Mutating a two-helix minibinder against a putative pre-16S rRNA nuclease

The starting design was a 63-residue minibinder that laid two helices against a putative pre-16S rRNA nuclease from Chloroflexota. Nothing was measured: every structure and effect described here came from computational prediction.

Target sequence: MNAHTHTRNGRILALDLGEKRIGVAVSDPTQTIASSYGVLKRKSRREDFARIAHIVAEQKAVLLVVGLPITLSGVEGQKATWVRDYTAELSQHLDIPCVFWDESLTTVQAEQSLRMRGIRGKKARERVDAVAAAFILQSYLDAQANRRQSSAQIDDK

Starting design: DDDEDAEELFLIFLDLLIPTITRQFLRFLRSGSFNREDTRRFLRRIIRIVEIFIKLFIQELEQ

Co-folded model of the target and the binder:
Amino acid sequence: MNAHTHTRNGRILALDLGEKRIGVAVSDPTQTIASSYGVLKRKSRREDFARIAHIVAEQKAVLLVVGLPITLSGVEGQKATWVRDYTAELSQHLDIPCVFWDESLTTVQAEQSLRMRGIRGKKARERVDAVAAAFILQSYLDAQANRRQSSAQIDDK
Amino acid sequence: DDDEDAEELFLIFLDLLIPTITRQFLRFLRSGSFNREDTRRFLRRIIRIVEIFIKLFIQELEQ
């Protein structure tokens, strides 16, 4: 039944599917604040799906948001097709719905710039990916909150 | 140590923010839509992006 408030509002998880790494972010149970969770180095799809499913269960997530890269022209390219295919397969291993969210962070240049400054290492790369995932999630949460406010204002008519 | 960590966070956030904002401006320029409504919509998107970055930066500094 849809009346259970805390289970219906539970945590949302977000993924930023990168070439070598998957950034992971999680919300609080009220779906207000996104935080970095961590980074998964990509392995086989089977292994990655198991790790993602574990995080979903551990965090008791109720929704998975997946970042969908859009080109500068606003159309989906090969990366977006790959993200959709990956997510379609992943969703078969999860008990929660998956939705896409348009995101546009440019993390490749951040990683390159840090390397040129001599800031190297696993921690810096993980921070870049974690911030990217948290950005996707926070952007999603803010958009949903605005939709609720707009609906309430319209109802005053 | 904490000061060094904050400097690293600041650089990370700058290196993510600047290219992100630049990409948004390039998208707007390529759209060719410079009417008042589309310009307002674009500027509000920039504001949202900056606000989210600031929220995330503050959160990382606090923990």
């Amino acid at each position: 039944m849809n009346a259970h408030t805390h289970t219906r509002n539970g945590r949302i998880l977000a993924l930023d599917l990168g070439e070598k790494r998957i950034g992971v972010a999680v919300s609080d149970p009220t779906q207000t604040i996104a935080s970095s969770y961590g980074v998964l180095k990509r392995k086989s799809r089977r292994e990655d799906f198991a790790r993602i499913a574990h995080i979903v269960a551990e965090q008791k997530a109720v929704l998975l948001v997946v970042g969908l890269p859009i080109t500068l022209s606003g159309v989906e390219g090969q990366k977006a097709t790959w993200v959709r295919d990956y997510t379609a397969e992943l969703s078969q291993h999860l008990d929660i719905p998956c939705v896409f969210w348009d995101e546009s962070l440019t993390t490749v240049q951040a990683e390159q710039s840090l390397r040129m400054r001599g800031i190297r290492g696993k921690k810096a790369r993980e921070r870049v990916d974690a911030v990217a995932a948290a950005f996707i999630l926070q952007s999603y949460l803010d958009a949903q909150a605005n939709r609720r406010q707009s609906s309430a204002q319209i109802d005053d008519k | 140590d904490d000061d060094e960590d904050a400097e690293e966070l600041f650089l990370i956030f700058l290196d993510l923010l600047i290219p992100t904002i630049t990409r948004q401006f390039l998208r707007f320029l390529r759209s060719g839509s410079f009417n008042r409504e589309d310009t307002r919509r674009f500027l509000r998107r920039i504001i949202r992006i900056v606000e989210i970055f600031i929220k995330l930066f503050i959160q990382e500094l606090e923990q």

The binder's first helix set L9, I12, F13 and L16 against a patch that included target L114, R127, V128 and V131. Around them, binder D5 and E8 formed salt bridges with target R127, D15 paired with target R117, and R23 and R27 reached target L72. The second helix gathered I49, I52, F53 and L56 around target F135. Each mutant was compared with its parent, the best design up to that point.

The binder with D5S+L56R was predicted to bind less avidly than the parent. Binder D5 had paired with target R127, and L56 had rested on target A134 and F135, but the mutant could not be placed reliably. Losing a salt bridge and putting a charge on a nonpolar surface were both plausible costs.

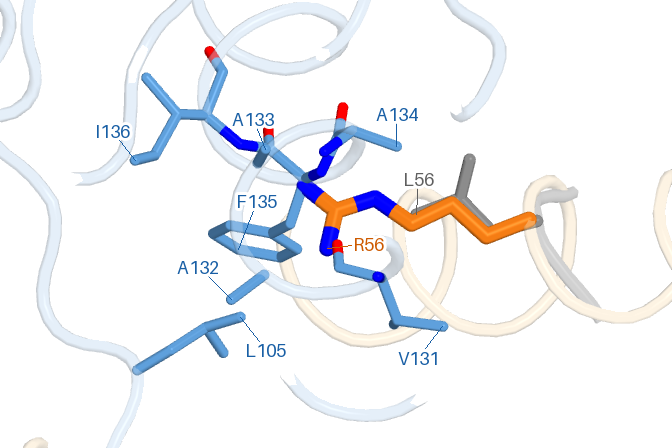
L56R overlaid on the parent's pose near target V131, A134 and F135, with the old side chain gray, the new one orange and the target blue. Each close-up shows one of several predicted models, with close polar atoms joined by dashes; the description keeps to bonds found in a majority of the models.

With T20V+R23E in place, the modelled target was engaged worse than by the parent. Binder T20 had touched target L105, while R23 lay against target L72 and hydrogen-bonded to the backbone of target I70. No dependable pose emerged. Glutamate cannot donate such a bond, which may have mattered, though the valine's effect could not be separated.

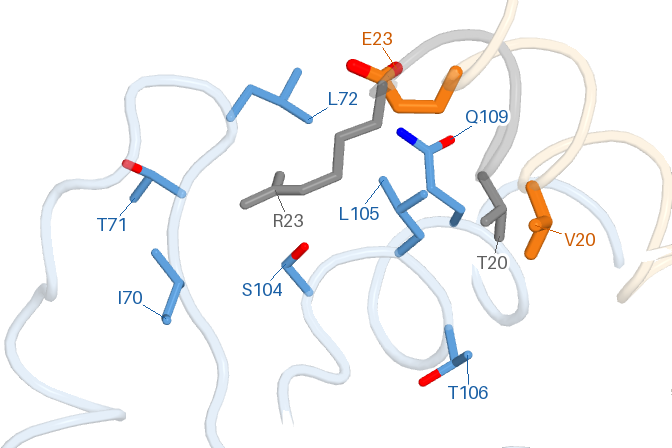
T20V+R23E near target I70, L72 and L105.

The E8V+L16W mutant was dropped for weaker predicted binding. Binder E8 had reached target I119 and R127, and L16 had sat among target T107, A110 and V131. The mutant's position was uncertain. Valine gave up a salt bridge, and tryptophan may have been too bulky for the space leucine occupied.

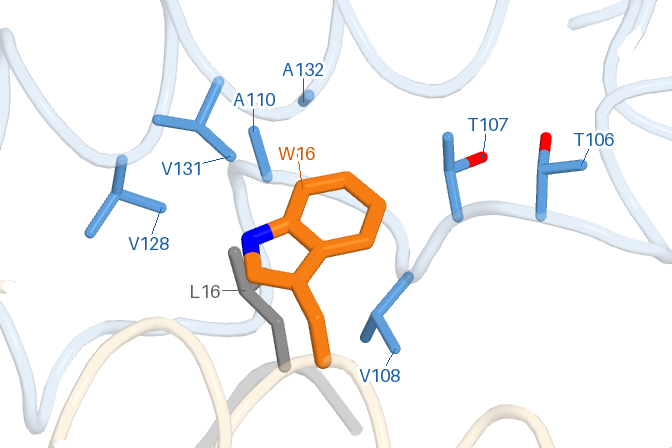
L16W among target T107, A110 and V131.

F13Y+L16V was expected to bind more avidly, and became the parent. Binder Y13 kept the phenylalanine's contact with target V131. The pose shifted, and V16 left target T107 and A110 to nestle among V108, V128, V131, A132 and F135. Binder Q24 gained a hydrogen bond to the backbone of target S104, while D5 lost its salt bridge. The shorter side chain at 16 may have let the helix settle differently, but neither mutation was tested alone.

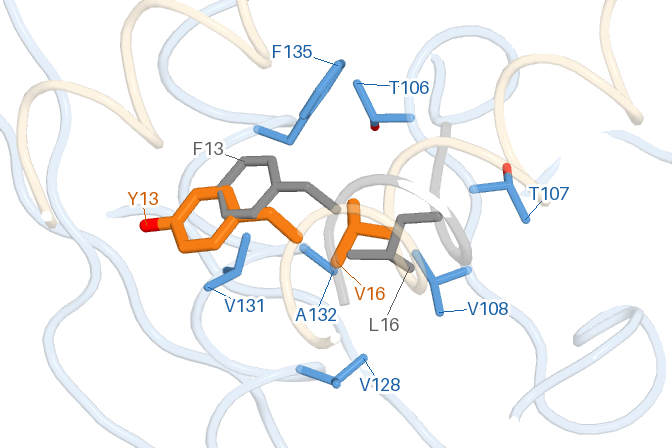
F13Y+L16V beside target V128, V131, A132 and F135.

With L11F+D15G+L56V, predicted engagement was far worse than the parent's. Binder L11 had only grazed target I119, but D15 had leaned on target M116 and V128, and L56 on target A134, F135 and Q138. No reliable complex was obtained. Glycine tends to loosen a helix, and valine may have been too short to replace L56.

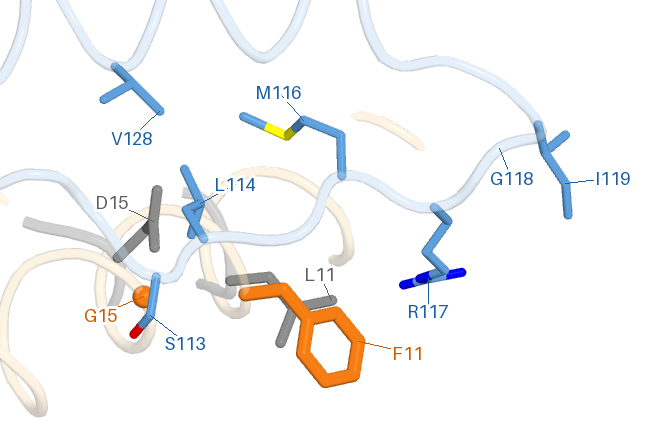
L11F+D15G near target M116, I119 and V128.

R30Y+Q59H was a keeper, with better computed binding. Binder R30 had touched target L72, whereas Y30 found no steady partner. Binder H59 stayed against target I33 and hydrogen-bonded to target S35, replacing the glutamine's bond to the backbone of target A34. Histidine's flat ring and polar nitrogens seemed suited to this mixed surface, though its share of the gain was unknown.

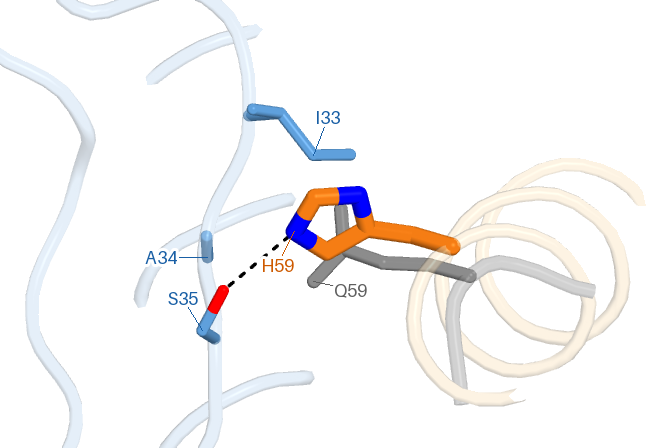
Q59H beside target I33, A34 and S35.

The binder with I12K+R45Y was predicted to bind far less avidly than the parent. Binder I12 had lain against target R127 and V128, and R45 against target L105. The mutant had no well-defined placement. Lysine at 12 was a likely culprit, since it would bring a positive charge into a nonpolar contact beside an arginine.

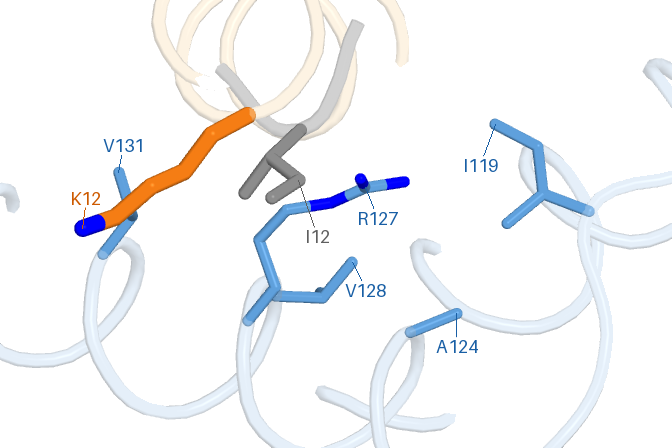
I12K near target R127, V128 and V131.

With R23F alone, the modelled target was engaged better, and the mutation was carried forward. The arginine had touched target L72 and hydrogen-bonded to the backbone of target I70 and T71. The phenylalanine instead spread across target T71, L72, S104, T107 and V108. Those hydrogen bonds went, as did others from binder T20 and Q24, so covering this loop surface with a ring was apparently worth more.

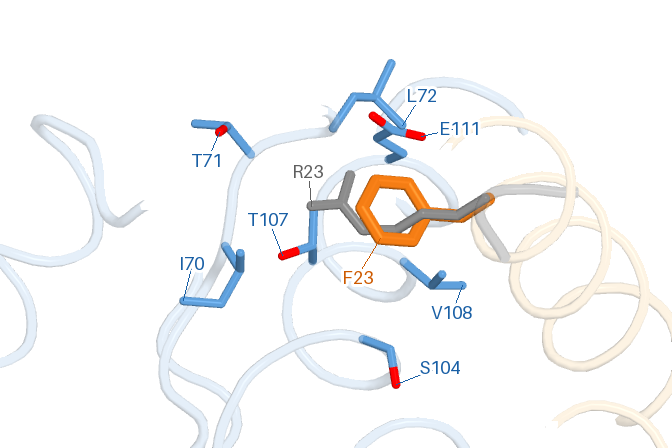
R23F among target T71, L72, S104, T107 and V108.

Q24N+I52M brought no predicted gain or loss, and the parent stayed. Binder Q24 had hydrogen-bonded to target S104, which the shorter asparagine scarcely reached. Binder M52 met target F135, Q138 and S139 just as isoleucine had, suggesting some latitude in nonpolar shape. A salt bridge appeared between binder R45 and target E103, while one between binder E60 and target R127 disappeared.

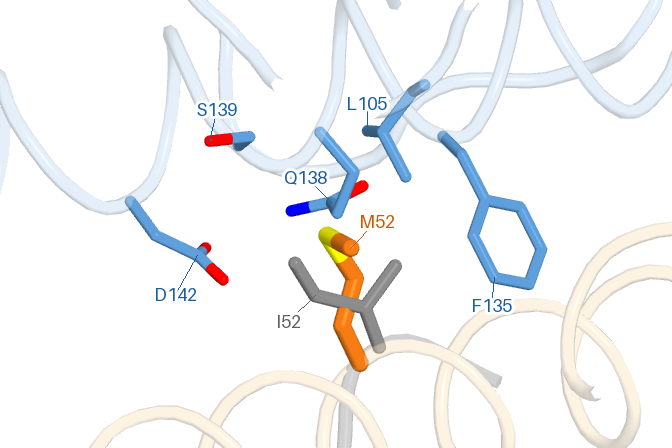
I52M beside target F135, Q138 and S139.

L11F+T20K+L56I was expected to bind about as avidly as the parent, and was not adopted. Binder position 11 went from brushing target R120 to lying against target R117. Binder K20 traded the threonine's contact with target L105 for one with F135 and a salt bridge to E103. Binder I56 held target A134, F135 and Q138 but lost A34. The changes may have been minor or may have offset one another.

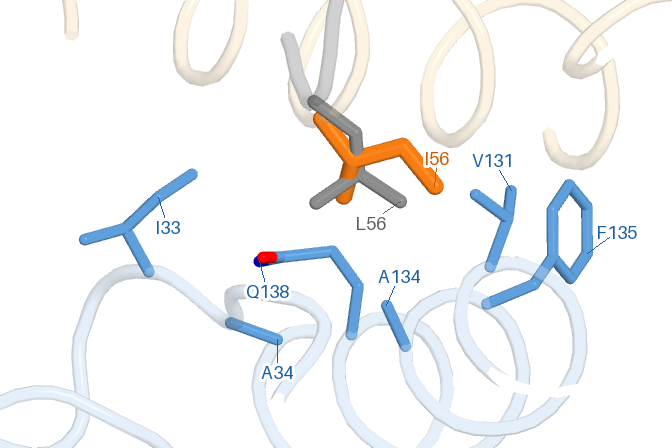
L56I near target A34, A134, F135 and Q138.

With L11G+Y13V, computed engagement was far worse. Binder L11 had hardly reached target R120, while Y13 had rested on target V131, and neither replacement held a steady contact. Binder D15 also lost target V128. Valine was probably too short to span the gap, and glycine may have weakened the helix.

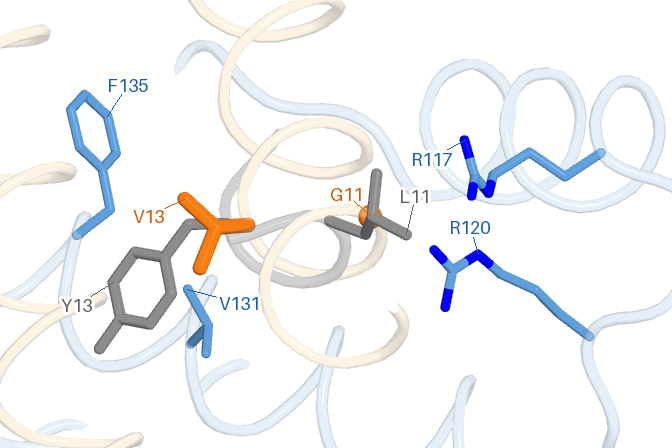
L11G+Y13V with target R117, R120 and V131.

V16I+L56Y was dropped, its predicted binding being far poorer. Binder V16 had fitted against target V128, V131 and A132, and L56 against target A34, A134, F135 and Q138. The mutant could not be positioned with any certainty. Both mutations added bulk at enclosed sites, so crowding at either was a reasonable guess.

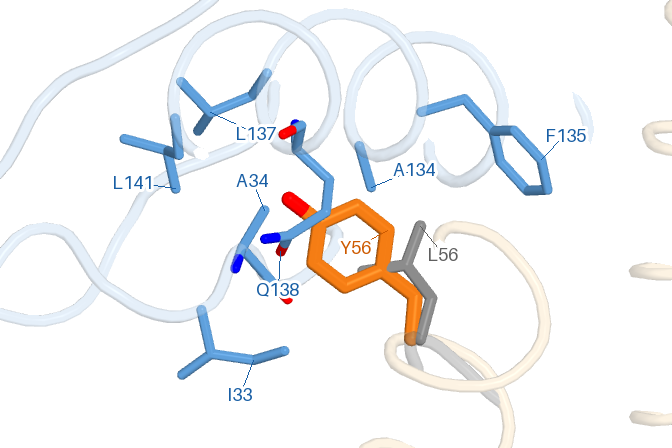
L56Y overlaid on the parent's pose near target A34, A134, F135 and Q138.

The binder with E8F+D15A+P19A was predicted to bind more avidly, and took over as parent. Binder E8 had by then no stable contact, whereas F8 reached target I119. Binder A15 exchanged the aspartate's contacts with target R120 and V128, including a salt bridge, for A110 and L114. Position 19 moved from target Q112 to Q109 and A110. Elsewhere, binder L11 gained target I119, I12 gained target L114, and E4 paired with target R127. Two small alanines probably allowed a closer approach, and removing proline may have regularized the helix, but the credit belonged to the set.

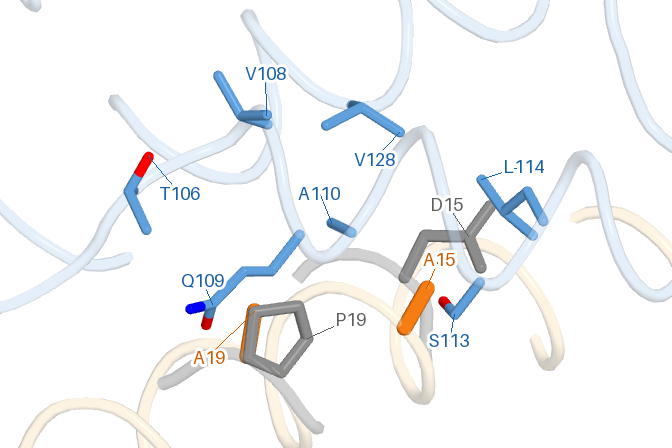
E8F+D15A+P19A at positions 15 and 19, facing target Q109, A110 and L114.

With F23T+H59M, the modelled target was engaged worse than by the parent. Binder F23 had covered target L72, S104 and L105, while threonine reached only target T107. Binder M59 kept target I33 but lost the histidine's contact and hydrogen bond with target S35. Reduced coverage at either end of the interface could have explained the decline.

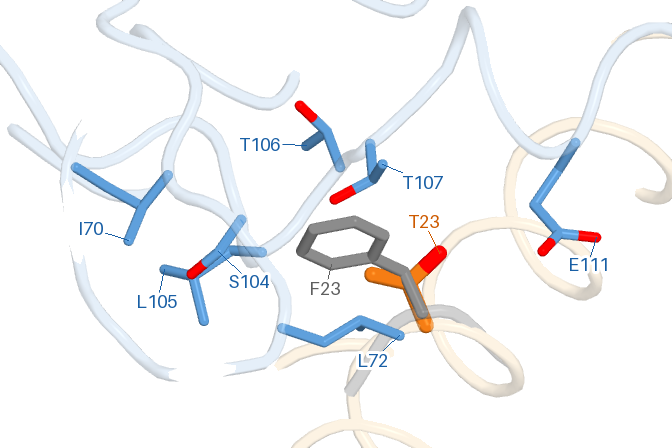
F23T near target L72, S104, L105 and T107.

Y13L+L17M was also set aside for weaker computed binding. Binder L13 still met target V131, and M17 skimmed target F135 as lightly as leucine had. Binder E4 lost its salt bridge to target R127, while F8 gained target A124. The contacts at the mutated positions did not explain the result.

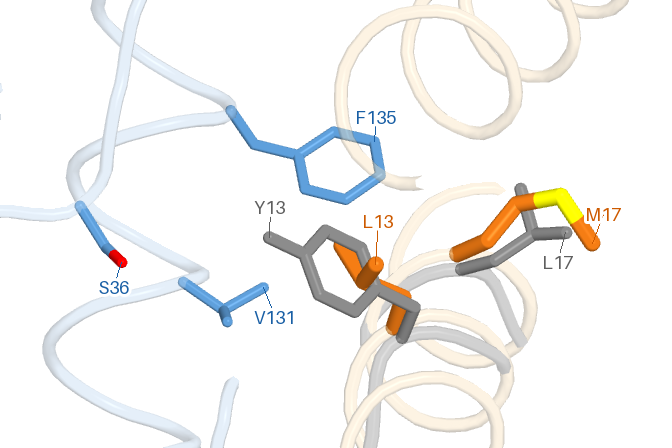
Y13L+L17M near target V131 and F135.

T20K+L26K was expected to bind more avidly, and was carried forward. Binder K20 left the threonine's partner, target L105, for T106 and F135, while K26 kept the leucine's contact with target L72. Binder A19 gained target T106, although R27 lost its polar links to target D102 and S104. Lysine's long stem can cover nonpolar surface while its charge stays in water, which may have helped. Since T20K had also appeared in a neutral mutant, its own contribution remained uncertain.

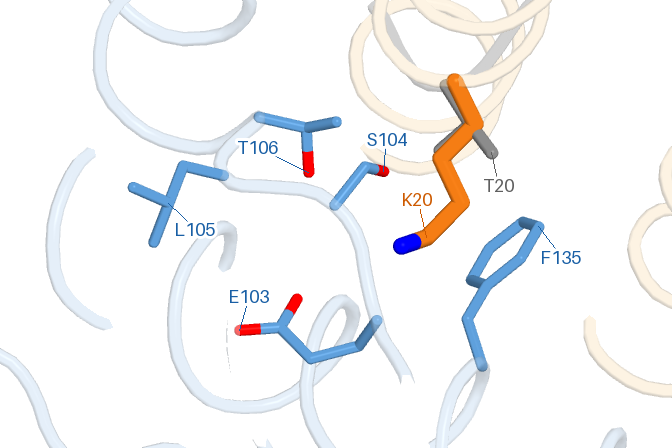
T20K near target L105, T106 and F135.

With Y13L alone, predicted engagement was worse than the parent's. Leucine again kept the contact with target V131, but binder F53 lost target F135, and E60 swapped its salt bridge with target R127 for a hydrogen bond to the backbone of target S36. The tyrosine may therefore have helped position the second helix as well as touching the target.

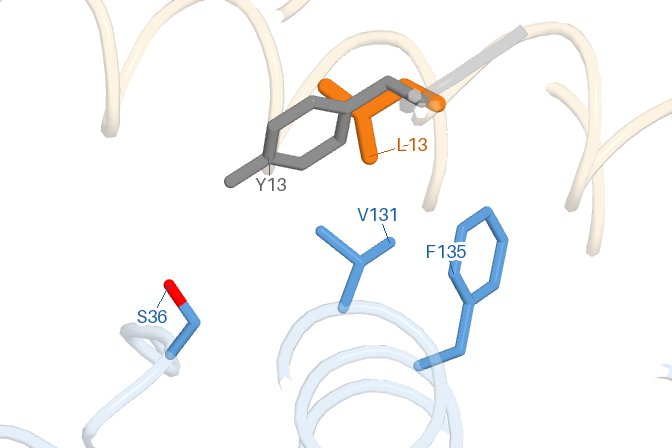
Y13L with target S36, V131 and F135.

L11F+F53Y was dropped for poorer predicted binding. Binder F11 kept the leucine's contact with target I119 and added R117, while Y53 stayed on target F135 as phenylalanine had. Nothing in the contacts accounted for the loss. L11F had been part of a neutral mutant, so the new hydroxyl at 53 was a tentative suspect.

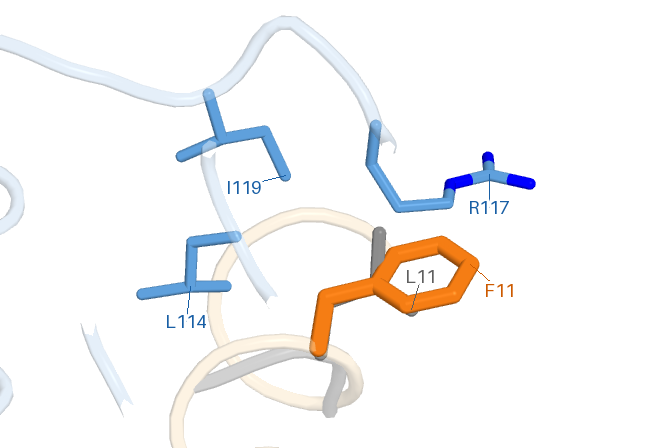
L11F near target L114, R117 and I119.

The best design overall was thus the one that added T20K+L26K. It carried E8F+F13Y+D15A+L16V+P19A+T20K+R23F+L26K+R30Y+Q59H and was predicted to bind far better than the start, with a confidently modelled interface.

Final design: DDDEDAEFLFLIYLAVLIAKITFQFKRFLYSGSFNREDTRRFLRRIIRIVEIFIKLFIHELEQ

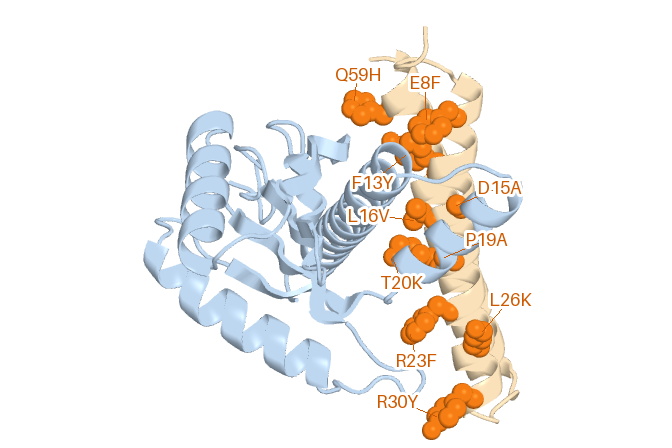
The final complex, with the target pale blue, the binder pale orange and the side chains that differ from the start as orange spheres.

The predictions favored a largely nonpolar first helix with side chains sized to the target surface. Binder F8, L11 and I12 covered the region around target L114, I119, R127 and V128, while small residues at 15, 16 and 19 fitted against target A110, V131 and F135. The clearest preferences, each isolated by a single mutation, were tyrosine over leucine at binder 13, against target V131, and phenylalanine over arginine at binder 23, against the target's I70 to L72 loop and S104. Lysine was accommodated at binder 20 and 26.

On the second helix, the predictions favored keeping nonpolar I52, F53 and L56 around target F135, with methionine at 52 and isoleucine at 56 apparently tolerated. Polar contacts lay at the rim, where binder H59 met target S35, K55 met target D142 and E60 met target R127. The changes to avoid, on the evidence of combined mutations only, were a charge at binder 12 or 56, extra bulk at 16 or 56, valine at 13 or 56, and glycine within the first helix.